Target, a DUF2087 domain-containing protein from Halobacteria: MTHALTYDRDPAAVFADCRDRGRLPRNDALELIVLERLLDDADVTVGETYQKAALNDRLDDAFDDATVRRELVNLGYLQYDNTTNEYTVVKTRLSEAEIRDTTRLADHARDLGVLD

Starting design, a 79-residue minibinder: SEQEIEDIEDDATYAFYRRRKYGESVEEFERIREDIRRTVEGLSELSEARKRRLFRKLMKYADLYEEAFLEEEAAAQAQ

Computed backbone of the complex, before any changes:
């Protein structure tokens, strides 16, 4: 979980609510809390490559795995190779600078008061 | 092929997620449902029974994300 995203909401409560509903948060900054927790629980290794099925087995099955994988790729946590159907773990955390550089994330983080 | 079916499932599910998150109206879900119907009907390599099972599975996801959209819209209106 990134330092910039945690102040206004209890991360454990956010995750538990989302898990009970089987849904990622609508707010993109809160979504990072859930996604980074899913990566932590998946016990993946930065630099390692996983087949789609292997990655799905590691992801909490309360969530829609296709959406989780796609969001993790789009936000820069994973890289996907569509010729091999494999995912490579690039990072398990986004820095504050990376969040600021992503318009989607920066707008929501400002709404939560974690960025200026 | 099995990969092609998985790709259709992944793409459809993500399209519903995007409509839940960024959609302006529930009618947008119906357009995606129709697009999926046409795509599944065009899978000539699948039996009709397999087409029906695939379509039913995808509509279950559509229903879940549409329900989420409607709940979130109702909550926003209550403010």
């Amino acid at each position: 979980m990134t330092h910039a995203l945690t102040y206004d909401r209890d991360p454990a409560a956010v995750f538990a609510d989302c898990r009970d509903r089987g849904r990622l948060p609508r707010n993109d900054a809160l979504e990072l809390i859930v996604l980074e927790r899913l990566l932590d629980d998946a016990d993946v290794t930065v630099g390692e490559t996983y087949q789609k099925a292997a990655l799905n087995d590691r992801l909490d099955d309360a969530f829609d795995d296709a959406t989780v994988r796609r969001e993790l790729v789009n936000l820069g946590y994973l890289q996907y190779d569509n010729t091999t159907n494999e995912y490579t773990v690039v990072k398990t955390r986004l820095s504050e600078a990376e969040i600021r550089d992503t318009t989607r994330l920066a707008d929501h983080a400002r709404d939560l008061g974690v960025l200026d | 092929s099995e990969q092609e079916i998985e790709d259709i499932e992944d793409d459809a599910t993500y399209a519903f997620y995007r409509r839940r998150k960024y959609g302006e109206s529930v009618e947008e879900f119906e357009r995606i449902r129709e697009d999926i119907r046409r795509t599944v009907e065009g899978l000539s390599e699948l039996s009709e029974a397999r087409k029906r099972r695939l379509f039913r599975k995808l509509m279950k996801y559509a229903d879940l994300y549409e329900e989420a959209f409607l709940e979130e819209e109702a909550a926003a209106q209550a403010q």

The site took in a target loop bearing Arg23 and Arg26, the nearby Asp28 and Glu31, a helical face running from Ala66 to Asn74, and a patch around Lys52, Tyr80 and Asn85. The binder laid its first helix across the site and met the arginine-bearing loop with its third. None of these binders was made or assayed, so every structure and effect on binding is a prediction.

Tryptophan in place of the binder's Tyr14 was predicted to destabilize the complex severely. In the first helix, the tyrosine had packed against the target's Thr67, Arg70 and Glu71 and hydrogen-bonded to Glu71 and Asn74. The variant had no reliable pose, but the bulkier indole, lacking a hydroxyl, may have been unable to reproduce that fit. Tyrosine stayed.

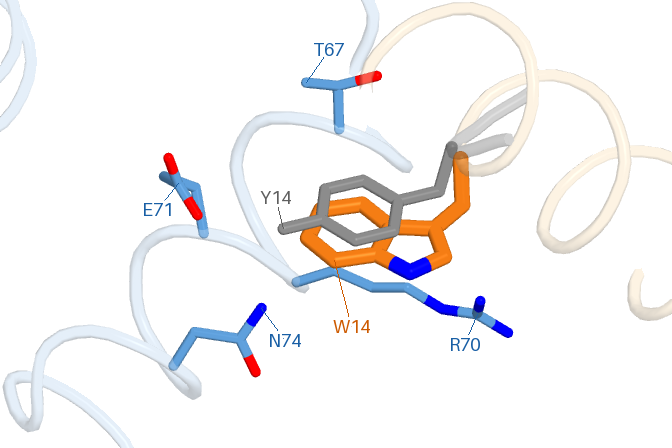
Tryptophan in place of Tyr14, with the old side chain gray, the new one orange, and the target's Thr67, Arg70, Glu71 and Asn74 blue. In every panel, a dashed line is a polar contact in that particular model; the description keeps to bonds found in a majority of the models.

Asparagine in place of Tyr14 also brought a large predicted destabilization and was dropped. Again, no pose could be trusted. Asparagine can form hydrogen bonds, but it is short and has no ring. Together, the two variants suggested that this spot needed tyrosine's combination of reach, flat surface and polar tip.

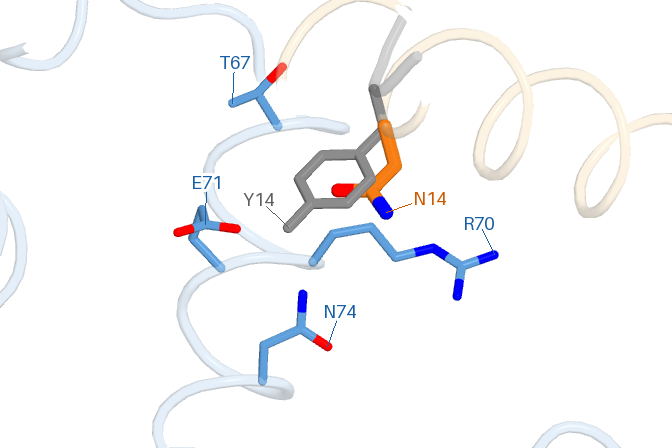
Asparagine in place of Tyr14, with the target's Thr67, Arg70, Glu71 and Asn74.

Arginine in place of Gln3, at the start of the first helix, was predicted to stabilize the complex greatly. Glutamine had made a hydrogen bond to the target's Asn85. Arginine packed against that residue and hydrogen-bonded to Tyr80 and the backbone of Asn82, while the binder's Thr13 and Lys21 each lost a contact. A closer fit at this end of the helix may have outweighed those losses. This variant became the parent sequence, the basis for comparison and further edits.

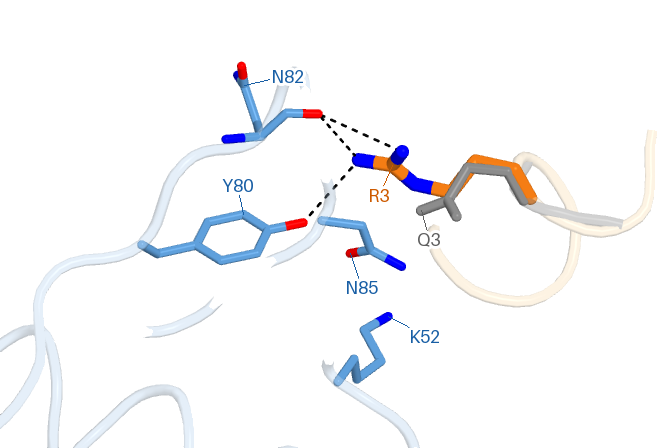
Arginine in place of Gln3, with the target's Lys52, Tyr80, Asn82 and Asn85.

With arginine in place of Glu6, one turn along, the complex was predicted to be far less stable. The glutamate had formed a salt bridge with the target's Lys52, and the variant could not be placed with confidence. Reversing the charge probably turned attraction into repulsion, and the edit was discarded.

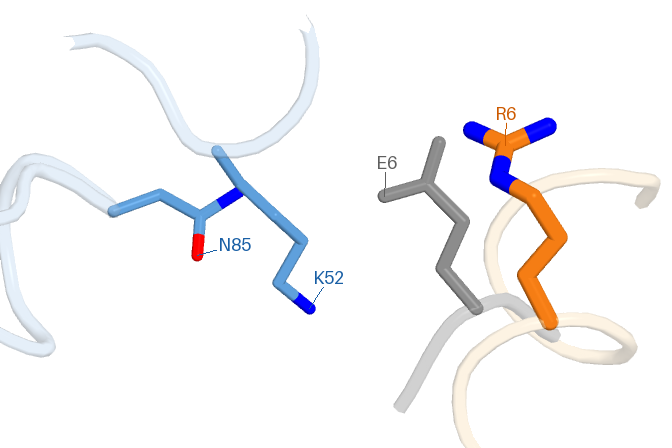
Arginine in place of Glu6, beside the target's Lys52 and Asn85.

Serine in place of the binder's Glu71, in the third helix, was predicted to stabilize the complex. The glutamate's salt bridge with the target's Arg23 disappeared, and serine made no lasting contact. However, the backbones of the binder's Arg20 and Lys21 gained hydrogen bonds to the target's Arg26, Lys21 bonded to the backbone of Pro25, and Arg20 no longer sat near the like-charged Arg23. The binder's Tyr14 lost its contacts with Thr67 and Asn74. Giving up the salt bridge may have let the binder settle better against the loop. Serine joined the parent sequence.

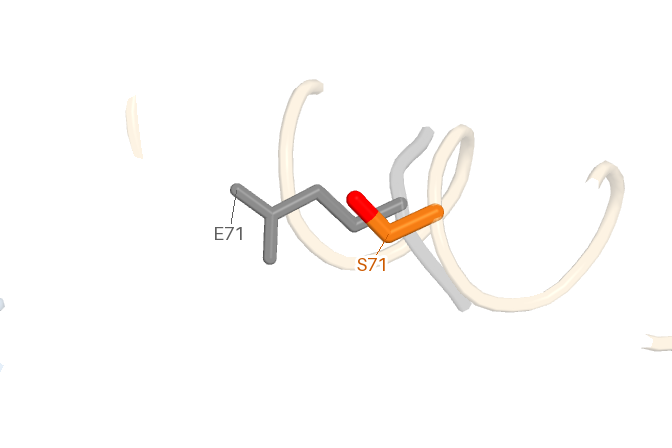
Serine in place of the binder's Glu71, with the old binder laid onto the new pose and no target residue near enough to draw.

Glutamate in place of Phe69, in the same helix, was predicted to destabilize the complex sharply. The ring had packed against the target's Arg26, whereas glutamate formed a salt bridge with it. New salt bridges appeared elsewhere too, but the binder's Tyr65 lost its hold on Arg23 and Leu24, Lys57 stopped packing against Asp64, and Arg20 returned to the vicinity of Arg23. An aromatic face against the arginine apparently served better than an opposite charge, so phenylalanine was retained.

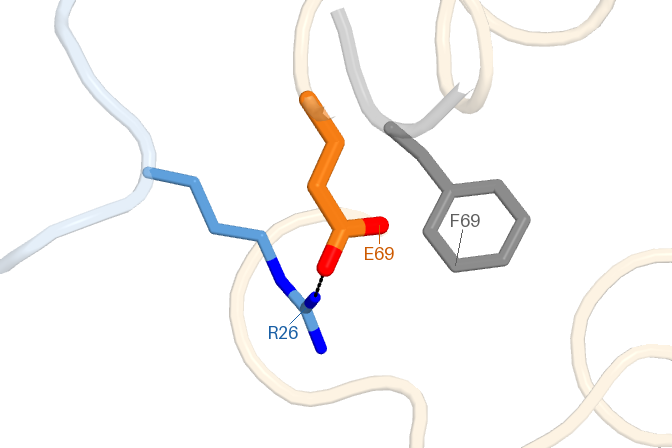
Glutamate in place of Phe69, with the target's Arg26.

A large predicted destabilization followed from tyrosine in place of Asp10. From the first helix, the aspartate had formed salt bridges with the target's Lys52 and Arg69 while packing against Ala66. No dependable pose emerged for the variant, which was set aside. A large neutral ring presumably suited this positively charged spot poorly.

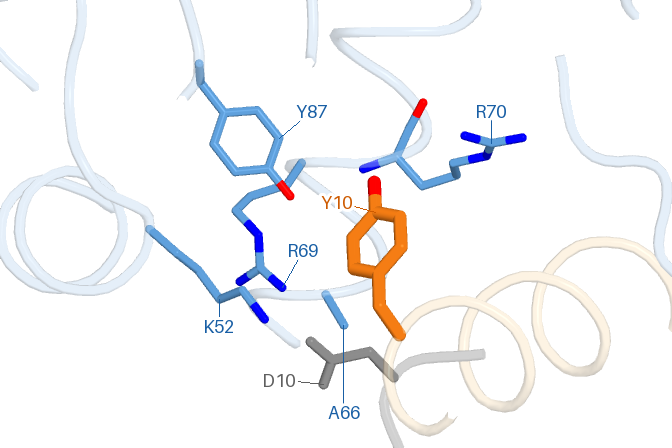
Tyrosine in place of Asp10, among the target's Lys52, Ala66, Arg69 and Arg70.

Glutamate in place of Arg3 left predicted stability about the same, and arginine stayed. Glutamate still packed against the target's Asn85 but lost the hydrogen bonds to Tyr80 and Asn82. Neither those bonds nor a positive charge therefore seemed essential. Packing on Asn85, shared by arginine and glutamate but not the original glutamine, was a possible source of the earlier gain.

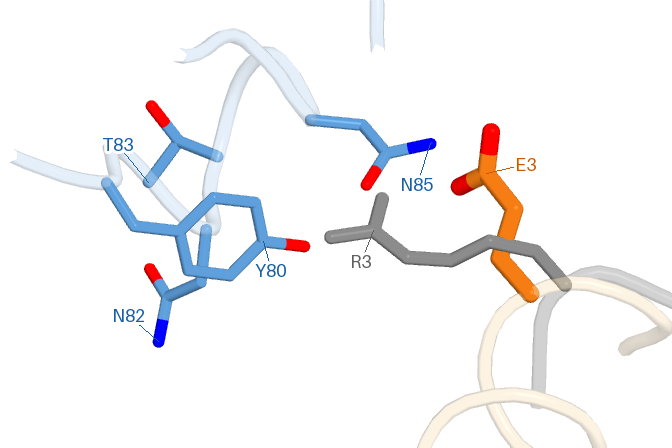
Glutamate in place of Arg3, with the target's Tyr80, Asn82, Thr83 and Asn85.

Arginine in place of Tyr61, in the third helix, was predicted to leave the complex much less stable and was not kept. Tyrosine had packed against the target's Arg23 and Asp64 and hydrogen-bonded to the backbone of Gly22. Arginine only grazed Asp64. The binder also lost two backbone hydrogen bonds to Arg26 and the packing of Lys57 on Asp64, while its Arg20 moved up against Arg23. The ring may have helped seat the binder along a loop that was already rich in positive charge.

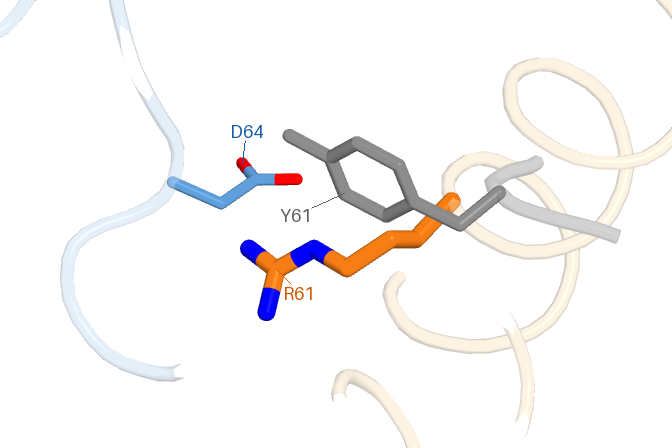
Arginine in place of Tyr61, near the target's Asp64, with the old binder laid onto the new pose.

Glutamine in place of Asp11 made no appreciable difference to predicted stability and was not adopted. A salt bridge from the first helix to the target's Arg70 dwindled to a glancing contact. This charge pair seemed dispensable, unlike those at the binder's positions 6 and 10.

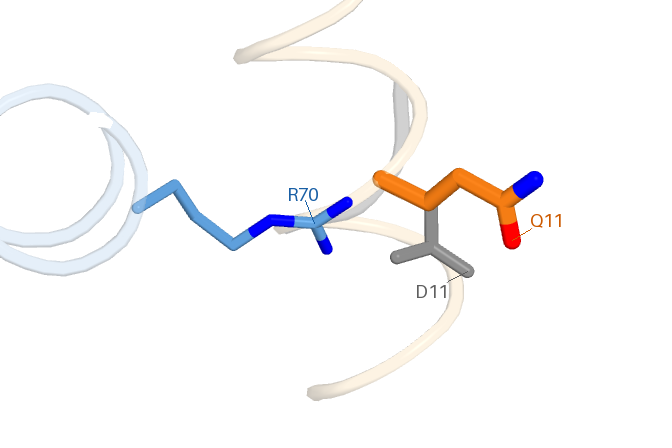
Glutamine in place of Asp11, with the target's Arg70.

Predicted stability was also little changed by leucine in place of Arg18, in the first helix. The arginine had lain near the target's like-charged Arg104. Leucine made no persistent contact, though the binder's Tyr14 gained packing and a hydrogen bond with Asn74. The repulsion had probably been mild, and the parent sequence was unchanged.

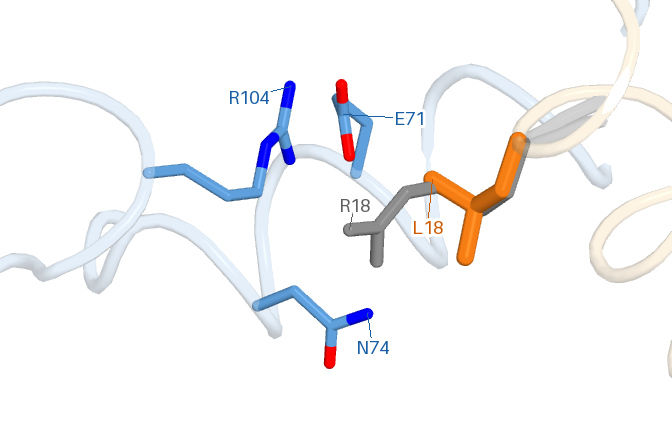
Leucine in place of Arg18, with the target's Glu71, Asn74 and Arg104.

Methionine in place of Tyr65, in the third helix, was predicted to be roughly neutral and was not carried forward. It preserved packing against the target's Arg23 and Arg26 but lost the hydrogen bond to Leu24's backbone. The binder's Ala68 gained packing on Arg26, while Tyr61 lost its contacts with Gly22 and Arg23. Covering the arginines seemed to matter more here than supplying a hydroxyl.

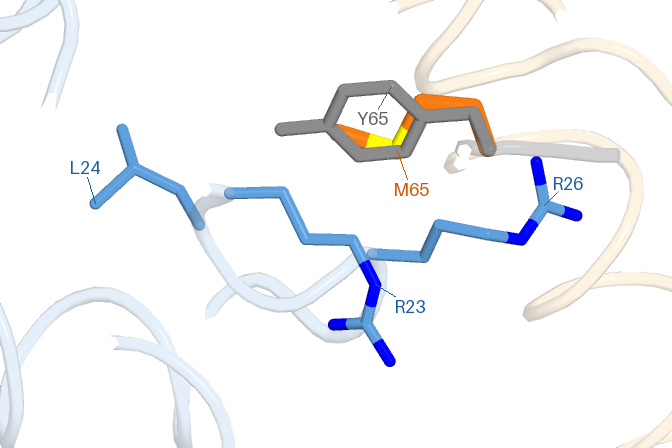
Methionine in place of Tyr65, with the target's Arg23, Leu24 and Arg26.

With valine in place of Arg18, the complex was predicted to be about as stable as before, so arginine remained. Like leucine, valine removed the charge near the target's Arg104, made no regular contact itself, and restored the bond from the binder's Tyr14 to Asn74. Relieving this repulsion again appeared to offer little.

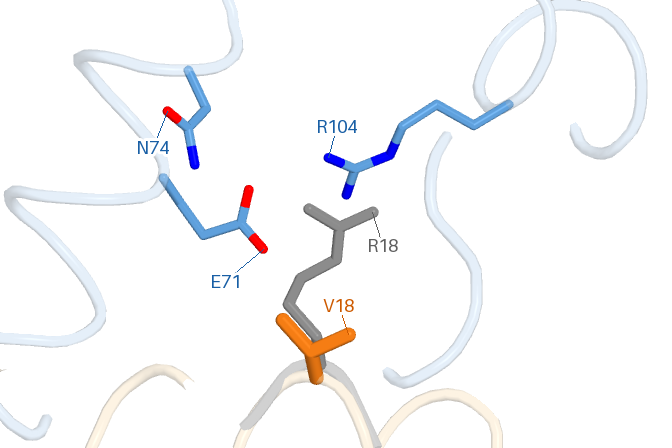
Valine in place of Arg18, with the target's Glu71, Asn74 and Arg104.

Aspartate in place of Glu72, in the third helix, neither stabilized nor destabilized the predicted complex noticeably. The shorter acid kept the salt bridge to the target's Arg26 but no longer packed against it, suggesting that this packing added little. Glutamate was retained.

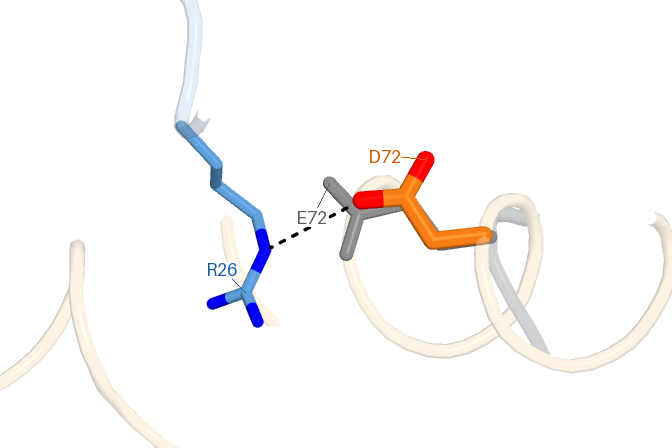
Aspartate in place of Glu72, with the target's Arg26.

Glutamine in place of Ala68, a turn earlier, had little predicted effect and was left out. Alanine had only brushed the target's Arg23 and Arg26. Glutamine packed against both and hydrogen-bonded to Arg23, but the binder's Glu72 lost its packing on Arg26. The gains may have been offset by that loss or by the cost of immobilizing a flexible side chain.

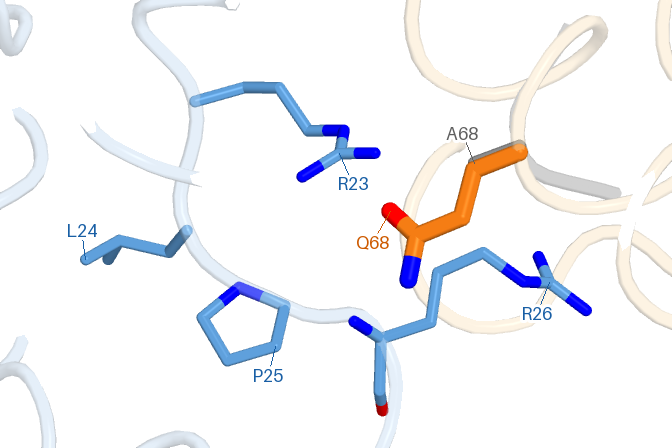
Glutamine in place of Ala68, along the target's Arg23, Leu24, Pro25 and Arg26.

Phenylalanine in place of Arg20, late in the first helix, was predicted to stabilize the complex and entered the parent sequence. Both residues bonded to the target's Arg26 through their backbone. The binder's Tyr14 gained packing and a hydrogen bond with Asn74, while Lys21 and Tyr22 lost bonds to Pro25 and Asp28, respectively. These contacts did not explain the result, since leucine at position 18 had given Tyr14 the same gains without benefit. Removing a positive charge near the arginine-bearing loop may have helped.

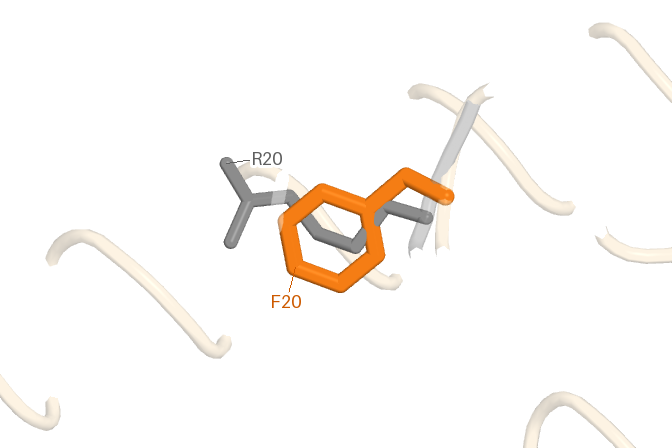
Phenylalanine in place of Arg20, with no target residue close enough to be shown.

Glutamine in place of Gly23, in the loop after the binder's first helix, left the predicted complex about equally stable and was not taken up. The backbone hydrogen bond to the target's Arg26 survived, suggesting that it did not require glycine's flexibility. The binder's Tyr14 stopped packing on Asn74 at no evident cost.

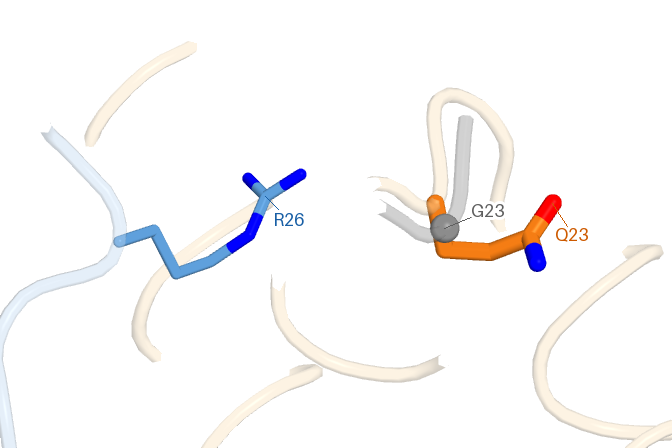
Glutamine in place of Gly23, with the target's Arg26.

No real change in stability was predicted for valine in place of Ala15, in the first helix. Neither residue made sustained contact with the target, so the added bulk presumably had little to act on. Alanine stayed.

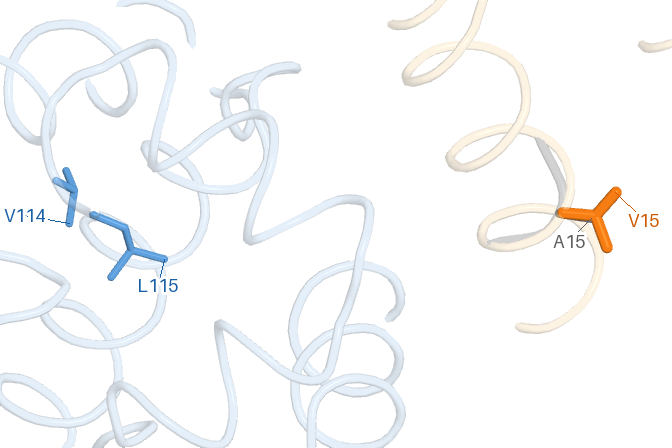
Valine in place of Ala15, with the target's Val114 and Leu115.

Alanine in place of the binder's Gly23 was likewise predicted to be neutral, and glycine remained. As with glutamine, the backbone bond to the target's Arg26 persisted and the binder's Tyr14 lost its packing on Asn74. The position seemed to contribute mainly through its backbone.

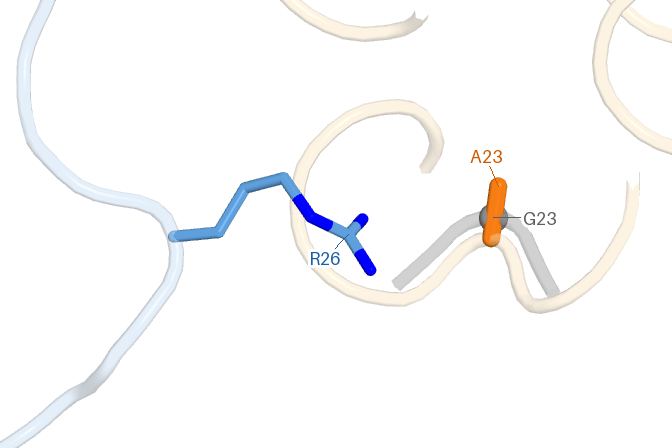
Alanine in place of Gly23, with the target's Arg26.

The best design carried arginine in place of Gln3, phenylalanine in place of Arg20 and serine in place of Glu71. It had a confidently modelled interface and was predicted to form a far more stable complex than the starting design.

Final sequence: SEREIEDIEDDATYAFYRRFKYGESVEEFERIREDIRRTVEGLSELSEARKRRLFRKLMKYADLYEEAFLSEEAAAQAQ

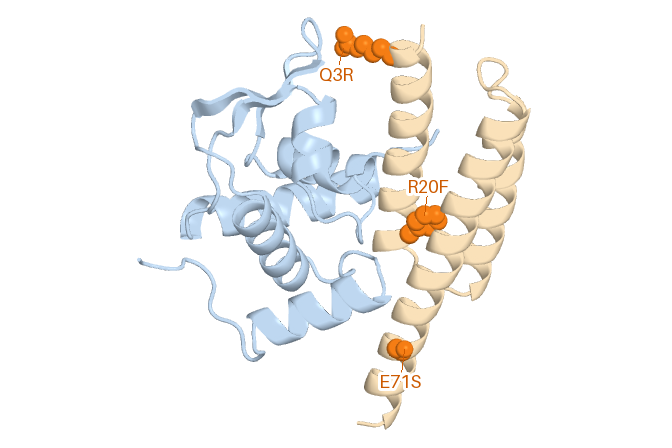
The whole final complex, with the target pale blue, the binder pale orange, and the side chains that differ from the start as orange spheres.

Along the binder's first helix, the predictions favored acids at positions 6 and 10, facing the target's Lys52 and Arg69, and tyrosine at 14, against Arg70, Glu71 and Asn74. At position 3, arginine or glutamate packing on Asn85 served well. The binder's Tyr17 and Lys21 also engaged the target's acids, Glu31 among them, but were never varied.

Around the target's Arg23 and Arg26, the predictions favored aromatic rings at binder positions 61 and 69, tyrosine or methionine at 65, and backbone hydrogen bonds from positions 20, 21 and 23. Phenylalanine was preferred to arginine at 20, and serine to glutamate at 71. Positions 11, 15, 18, 23, 68 and 72 tolerated the edits tried without predicted gain. The modelled results argued against positive charge at 6 or 61, a bulky neutral residue at 10, tryptophan or asparagine at 14, and trading the ring at 69 for a salt bridge.